Tryptophan presents a binder with a chemical problem: its broad, flat ring needs closely fitting nonpolar cover, yet that cover must leave nearby polar groups with water or a hydrogen-bond partner. The site here combined several tryptophans with other greasy side chains, charged residues and accessible backbone. It belonged to a bacterial NIF system FeS cluster assembly NifU N-terminal domain-containing protein, and the binder was a nanobody. Nothing was measured in a laboratory; the structures were predicted, and each effect was judged from the computed interface.

Target sequence: MSLYNEIITSYSKNPPNKFEMEDFSVRHKEESRLCGDIIEVFLKIENWIILDFSFIWNTSIITTACASIFWESIIDLNIEDILRFDFYYIWDLVWEISPRRKYAATLGLLATRNAIHKFLWDWIEDDFTNVIK

Starting nanobody: QVQLVESGGGLVQAGGSLRLSCAASGYAFSTLPIGWYRQAPGKERELVAGINISGSRTYYADSVKGRFTISRDNAKNTVYLQMNSLKPEDTAVYYCAAKDPLRGGKLYWGQGTQVTVSS

Co-folded model of the target and the binder:
């Protein structure tokens, strides 16, 4: 079994921070029209910095694992830097994502970018064309 | 602390126009994203228009699209809501709100201005 499969399995079985955060700065639910997965992220943001995250919903193995790896990687990052991340940021974290899995792999990123837009009131709404390149 | 002062409300006949102003003062947060909310008697406050910091992107609720226009003059730290083709259903207290990303996205509210649209 490849290291990739071990990492994905571990995160999907025991994803960190699966709960509804009470003291969030913003929450956002994203649904993929392409694969039907749903994810809702809660972000704690202070002074432009991601301090904490949580999520809810029953979602696929790939979506859960890639989102969890992504969210752990963005703690202490500036939200403006996160708005520049695309599929290649996810690929660098997870490796060997097949084209069929691109949408599931990026749903956590998409949800997070749109949560940040909602937090900022910049009135931007990203779609998969903005996060899959 | 941030102070927001709305002005421009009043009584107008249906089909008429009003321009609301929201002037921000008192803080280094002189340029923040701004939303206009309204609250009719017995109803919850609703967001009707929003504008980002630069003024390059806007939001409108479906009930006001095509009739209301939000704009801002950052040199004067003022946001405007041009309300055209007013209907009796637009009767409400209108509030501006500024969003502060440094304080977890906290909203700062003005005291509101009454808009009354008569038949």
């Amino acid at each position: 079994m490849s290291l990739y499969n071990e990492i994905i399995t571990s995160y999907s079985k025991n994803p960190p921070n699966k709960f509804e955060m009470e003291d969030f700065s913003v929450r956002h639910k994203e649904e993929s029209r392409l694969c039907g997965d749903i994810i809702e992220v809660f972000l704690k943001i202070e002074n432009w910095i991601i301090l904490d995250f949580s999520f809810i919903w029953n979602t696929s193995i790939i979506t859960t694992a890639c989102a969890s790896i992504f969210w752990e990687s963005i703690i202490d990052l500036n939200i403006e830097d996160i708005l520049r991340f695309d599929f290649y940021y996810i690929w660098d974290l997870v490796w060997e994502i097949s084209p069929r899995r691109k949408y599931a792999a990026t749903l956590g990123l998409l949800a997070t970018r749109n949560a940040i837009h909602k937090f900022l009131w910049d009135w931007i709404e990203d779609d998969f064309t903005n996060v899959i390149k | 602390q941030v102070q927001l002062v709305e002005s421009g409300g009043g009584l107008v006949q249906a089909g008429g126009s009003l321009r609301l102003s929201c002037a921000a003062s008192g803080y280094a947060f002189s340029t923040l994203p701004i939303g206009w909310y309204r609250q009719a008697p017995g109803k919850e406050r609703e967001l009707v228009a929003g504008i980002n910091i630069s003024g390059s992107r806007t939001y409108y609720a479906d009930s006001v699209k095509g009739r209301f226009t939000i704009s801002r003059d950052n040199a004067k730290n003022t946001v405007y809501l041009q309300m055209n083709s007013l209907k009796p259903e637009d009767t409400a207290v209108y509030y501006c709100a500024a969003k502060d990303p440094l304080r977890g996205g906290k909203l700062y509210w003005g005291q509101g201005t009454q808009v009354t649209v008569s038949s």

Residues are numbered sequentially along each chain, not by an antibody scheme. The site centred on the target's helical Lys118, Phe119 and Leu120, the loop from Trp121 to Ile124, and another loop carrying Asn47 and Trp48. The nanobody met it with its three binding loops, CDR1 to CDR3, and part of its framework. Every replacement below was in the nanobody, and each variant was compared with the parent, the best design up to that point.

## Variant 1: L102P

L102P, in CDR3, was predicted to be helpful. Leu102 had rested against the target's Asn47 and Trp48. Proline kept the Trp48 contact and gained a backbone-to-backbone hydrogen bond with Asn47. Its ring restricts backbone rotation, which may have favored a loop shape suited to that bond. This variant became the parent.

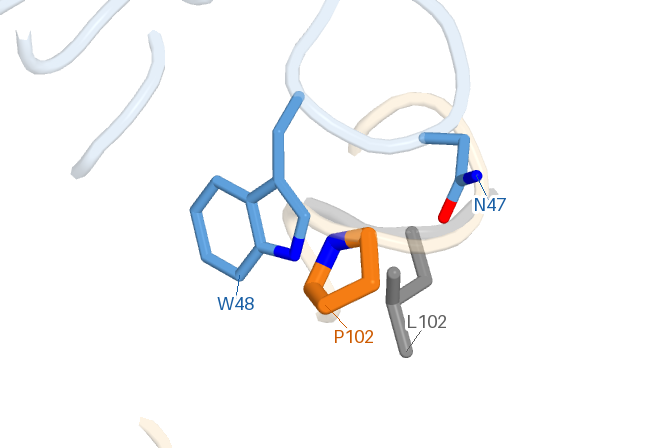
L102P beside target Asn47 and Trp48, with the old side chain gray, the new one orange and target residues blue. The close-ups each come from a single predicted structure, whose polar contacts are dashed; a bond that most other predictions lack is treated as absent in the text.

## Variant 2: Y59L

With Y59L, in CDR2, predicted binding was much weaker. Tyr59 had lain against the target's Trp123, whereas the variant could not be placed with confidence. Leucine is greasy but lacks a flat aromatic face, so hydrophobicity alone was apparently insufficient. The parent was kept.

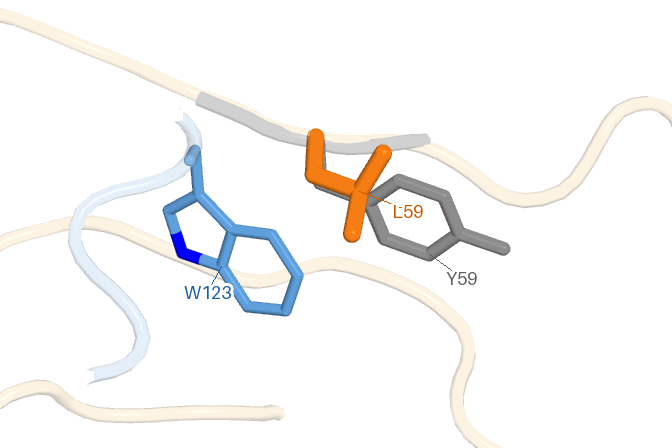
Y59L near target Trp123, with the variant laid onto the parent's pose.

## Variant 3: G35A and N52I

Computed binding went down sharply with G35A in CDR1 and N52I in CDR2. Gly35 had grazed the target's Trp121, and Asn52 had met Asp122. No reliable arrangement emerged for the variant. Alanine may have crowded the tryptophan, or isoleucine may have been a poor neighbor for a carboxylate. Neither was kept.

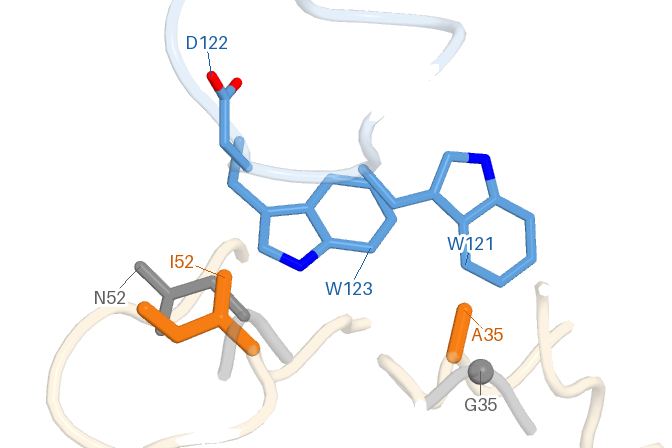
N52I and G35A with target Trp121, Asp122 and Trp123.

## Variant 4: G105T and L107I

The CDR3 pair G105T and L107I was predicted to be very harmful. Gly105 had brushed the target's Phe119, while Leu107 had helped cover Trp121. Both new residues branch next to the backbone, which could have distorted the loop, but the modelled complex was too uncertain to tell. The parent stayed.

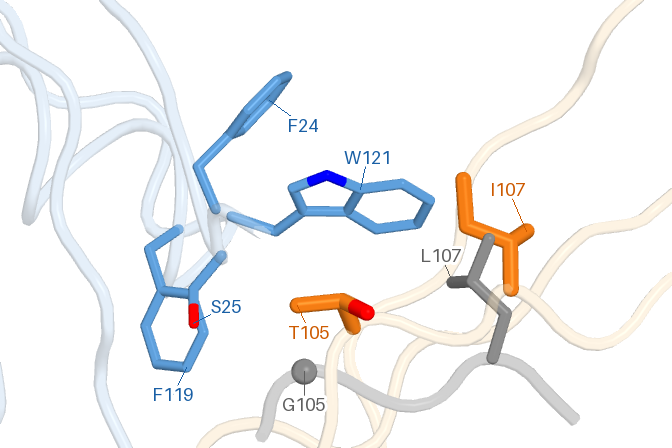
G105T and L107I with target Phe24, Ser25, Phe119 and Trp121.

## Variant 5: P102G

P102G was predicted to be harmless, leaving the outcome about level. Proline's hydrogen bond to the target's Asn47 and its contact with Trp48 gave way to faint touches on both. The contacts did not explain the tie, though proline and glycine both suit turns, so loop shape may have mattered more. Pro102 was retained.

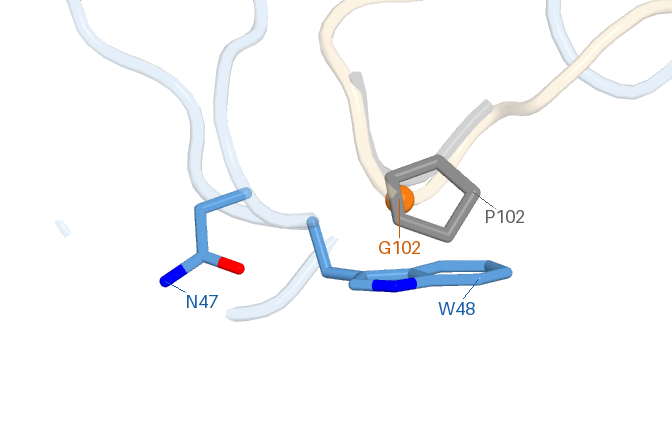
P102G beside target Asn47 and Trp48.

## Variant 6: R57Q and G105S

Predicted binding was far weaker after R57Q in CDR2 and G105S in CDR3. In this parent, Arg57 had leaned on the target's Ile124, and Gly105 had skimmed Phe119. The variant had no dependable placement. Glutamine gave up reach and charge, while serine added a side chain where there had been none; either could have been responsible, and both were dropped.

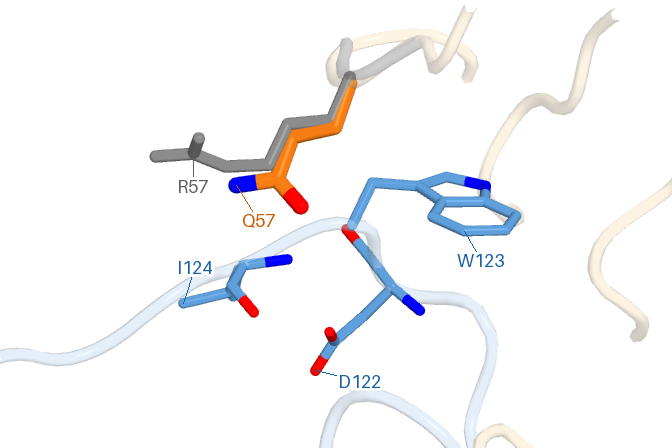
R57Q near target Asp122, Trp123 and Ile124, with the variant laid onto the parent's pose.

## Variant 7: T58L and P102V

T58L in CDR2, together with P102V, sent computed binding steeply down. Thr58 had only brushed the target's Trp123, while Pro102 had engaged Asn47 and Trp48. Valine generally fits turns poorly, but with no trustworthy complex and two simultaneous changes, the cause remained open. The parent was unchanged.

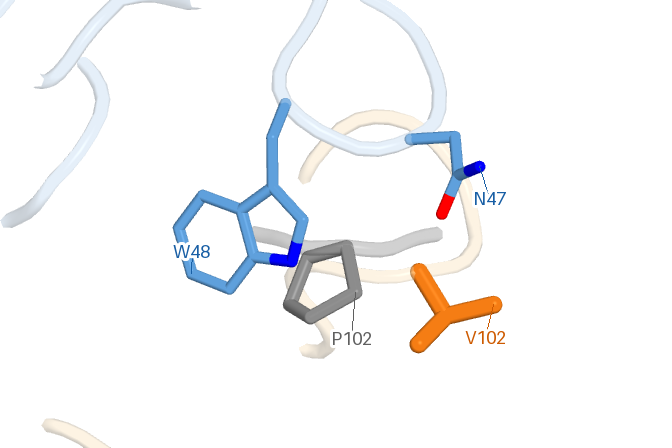
P102V near target Asn47 and Trp48, with the variant laid onto the parent's pose.

## Variant 8: G35Y and R103F

Combining G35Y with R103F in CDR3 was predicted to be severely harmful. Gly35 had lightly touched the target's Trp121, and Arg103 its Glu46. The variant found no convincing fit. Tyrosine may have been too bulky, and phenylalanine removed a positive charge near an acidic residue. Both were discarded.

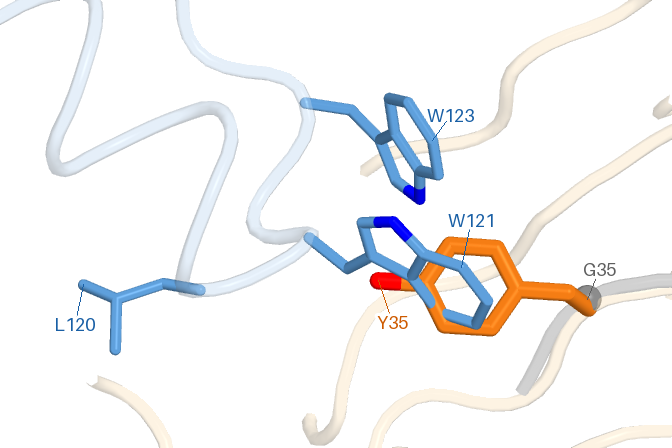
G35Y near target Leu120, Trp121 and Trp123, with the variant laid onto the parent's pose.

## Variant 9: N52F and P102S

For N52F with P102S, predicted binding was much weaker. Asn52 had adjoined the target's Asp122, and Pro102 had hydrogen-bonded to Asn47; the variant's contacts could not be established. A large nonpolar ring may have suited the aspartate poorly, although serine's effect on CDR3 could not be separated out. The parent remained.

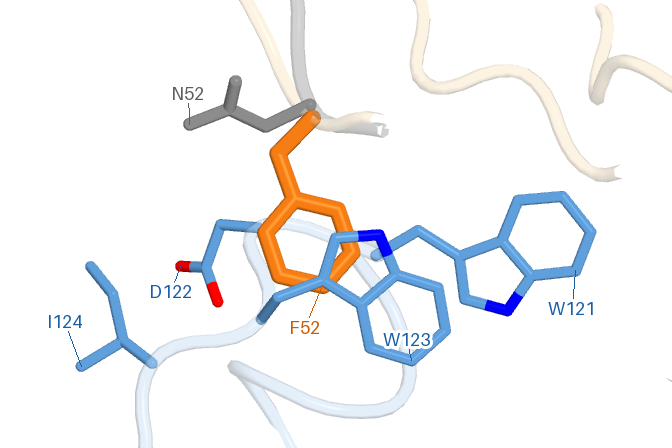
N52F near target Trp121, Asp122, Trp123 and Ile124, with the variant laid onto the parent's pose.

## Variant 10: Y59N

On its own, Y59N brought computed binding far down. Where Tyr59 had covered the target's Trp123, the short, polar asparagine gave no credible complex. Since leucine had also fared badly, the likeliest shared loss was tyrosine's broad ring, perhaps along with its hydroxyl. Tyr59 stayed.

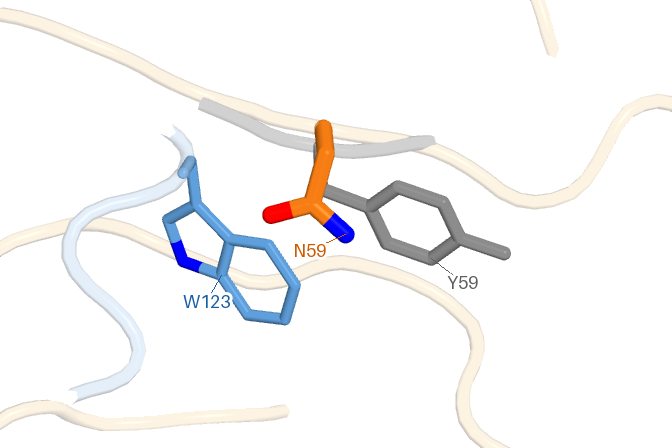
Y59N near target Trp123, with the variant laid onto the parent's pose.

## Variant 11: G104Y

G104Y, in CDR3, was predicted to be strongly harmful. Gly104 had made glancing contact with the target's Ser25, Ile45, Glu46 and Phe119, and with tyrosine the placement became uncertain. Light contact on several sides probably signalled a tight space, or a bend that needed glycine. The replacement was not kept.

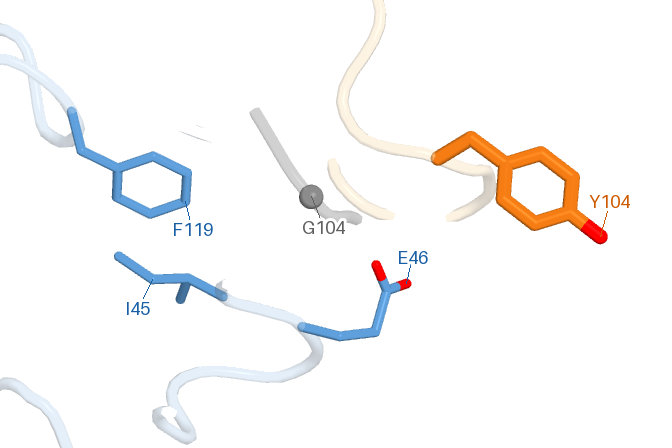
G104Y near target Ile45, Glu46 and Phe119, with the variant laid onto the parent's pose.

## Variant 12: G35K and Y59M

Predicted binding was greatly weakened by G35K and Y59M. Gly35 had sat near the target's Trp121, and Tyr59 against Trp123, but the variant could not be positioned reliably. Lysine brought bulk and charge to a nonpolar patch, while methionine removed an aromatic ring. Either might have sufficed, and neither was carried forward.

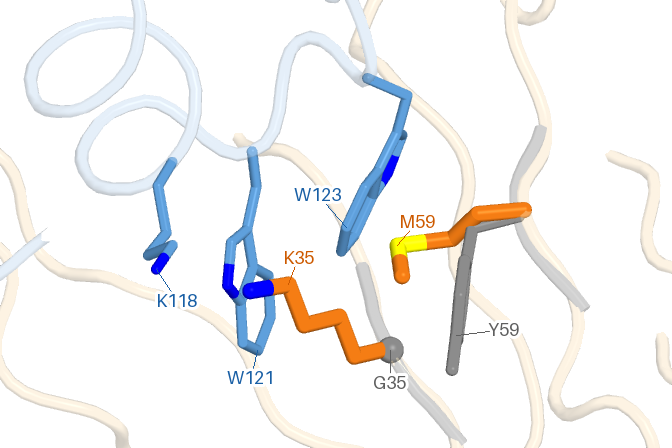
Y59M and G35K near target Lys118, Trp121 and Trp123, with the variant laid onto the parent's pose.

## Variant 13: L32M and I34M

With L32M and I34M in CDR1, computed binding went up. Position 32 made no consistent target contact before or after, and position 34 only grazed the target's Trp121 in both designs. The contacts therefore did not explain the gain; flexible methionines may have adjusted the nanobody's internal packing. Both entered the new parent.

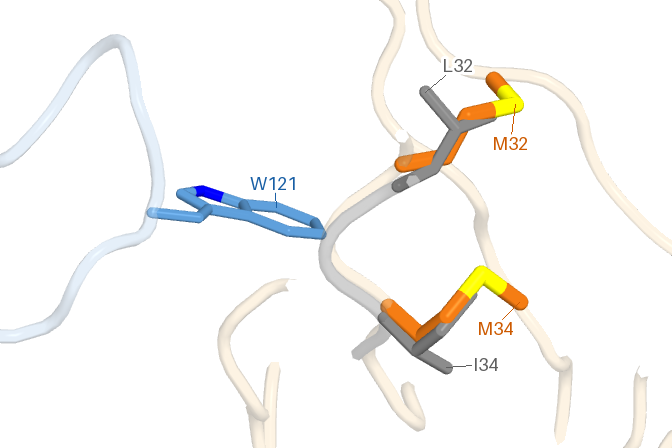
I34M and L32M with target Trp121.

## Variant 14: A28G and P101L

A28G in CDR1 and P101L in CDR3 made predicted binding stronger. Position 28 had no lasting target contact either way. Leu101 met the same target residues as proline had, Trp48, Phe119 and Leu120, while the nanobody's Lys99 lost its nonpolar contact with Phe119. Leucine may have filled this greasy patch better, but the gain belonged to the pair, which was carried forward.

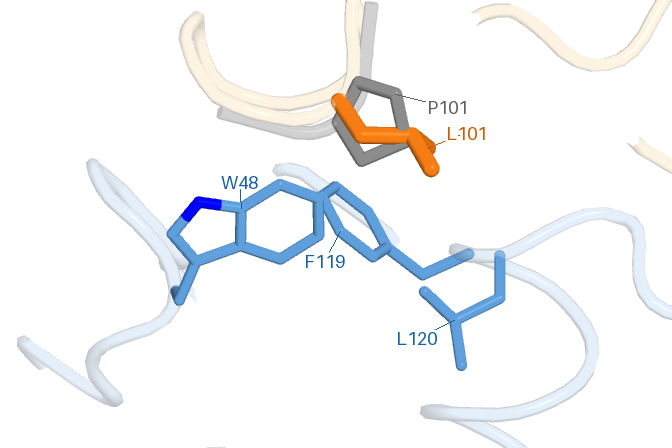
P101L with target Trp48, Phe119 and Leu120.

## Variant 15: R57I and Y59F

R57I with Y59F was predicted to be highly harmful. Arg57 had lain along the target's Trp123 and Ile124, with Tyr59 also on Trp123. No secure fit was found, even though phenylalanine preserved the ring. The loss could have reflected arginine's reach or charge, tyrosine's hydroxyl, or both. The parent was retained.

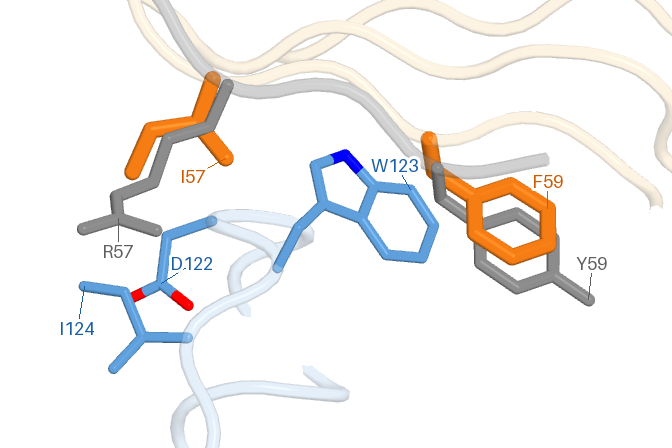
R57I and Y59F with target Asp122, Trp123 and Ile124.

## Variant 16: G35T

Computed binding went down steeply with G35T alone. Gly35 had been in slight contact with the target's Trp121, and threonine left the complex unresolved. Glycine probably left room for the tryptophan, a reading consistent with the paired variants carrying alanine, tyrosine or lysine here. Gly35 stayed.

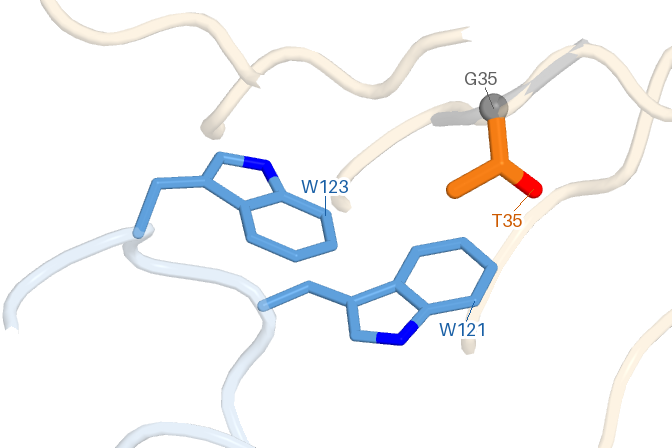
G35T near target Trp121 and Trp123, with the variant laid onto the parent's pose.

## Variant 17: K99R and P102L

After K99R and P102L in CDR3, predicted binding was far weaker. Lys99 had hydrogen-bonded to the backbone of the target's Lys118 and Phe119 and flanked Trp121, while Pro102 had engaged Asn47 and Trp48. The variant lacked a believable placement. Arginine's wider tip may not have fitted where lysine's did, but returning to Leu102 also undid an earlier gain. Neither was kept.

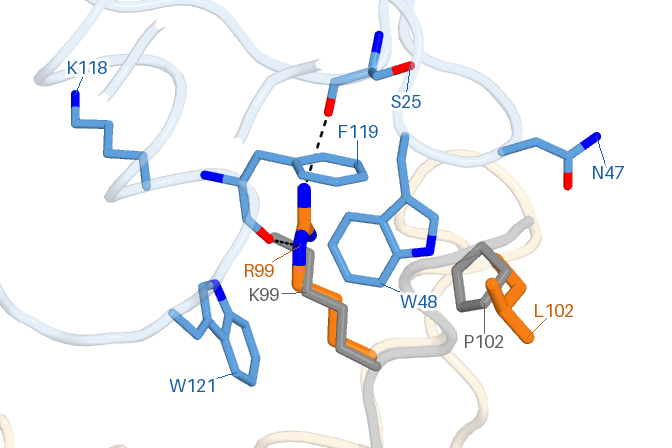
K99R and P102L with target Ser25, Asn47, Trp48, Lys118, Phe119 and Trp121.

## Variant 18: L101A

L101A was predicted to be harmful. Alanine still touched the target's Trp48 and Phe119 but no longer reached Leu120, as both leucine and proline had. This suggested that the patch needed more nonpolar surface than a methyl group could supply. Leu101 was retained.

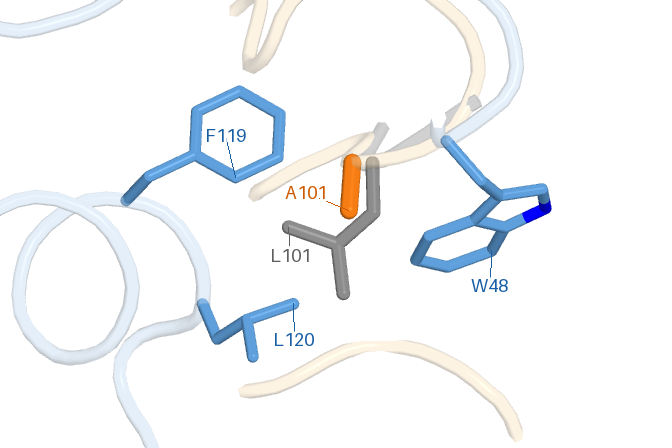
L101A with target Trp48, Phe119 and Leu120.

## What the predictions favored

The best design was variant 14, carrying A28G, L32M, I34M, P101L and L102P. Its predicted binding was far stronger than the starting nanobody's, and its interface was modelled with confidence.

Final nanobody: QVQLVESGGGLVQAGGSLRLSCAASGYGFSTMPMGWYRQAPGKERELVAGINISGSRTYYADSVKGRFTISRDNAKNTVYLQMNSLKPEDTAVYYCAAKDLPRGGKLYWGQGTQVTVSS

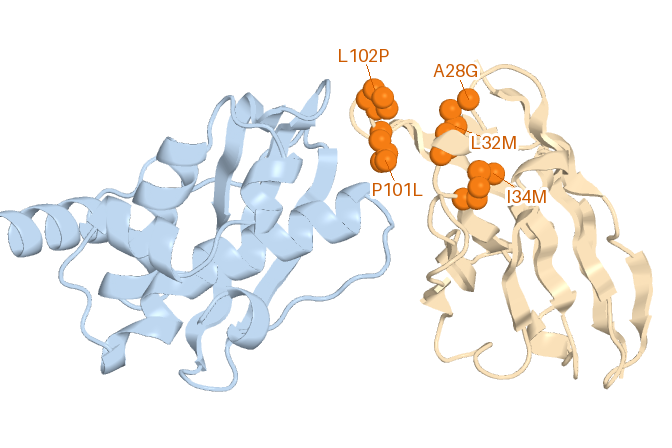
The whole final complex, with the target pale blue, the nanobody pale orange and side chains that differ from the start as orange spheres.

The predictions favored close cover for the target's tryptophans. The nanobody's Pro33, Tyr37 and Leu107 surrounded Trp121, while its Leu47, Arg57 and Tyr59 covered Trp123, with tyrosine preferred to leucine or asparagine at 59. A sizeable nonpolar side chain at 101 suited the patch formed by the target's Trp48, Phe119 and Leu120.

On the polar side, the favored design kept Lys99 bonded to the target's backbone and Asn52 beside its Asp122. These two, like Arg57 and Leu107, were changed only in pairs, so their individual importance remained uncertain. Proline or glycine served best at 102, and methionines at 32 and 34 helped as a pair.

The predictions argued against adding bulk at the nanobody's Gly35 and Gly104, and less directly at Gly105, and against shrinking Leu101 or losing Tyr59. They favored a binder that covered the aromatic rings, hydrogen-bonded to the neighboring backbone and stayed small where the fit appeared tight.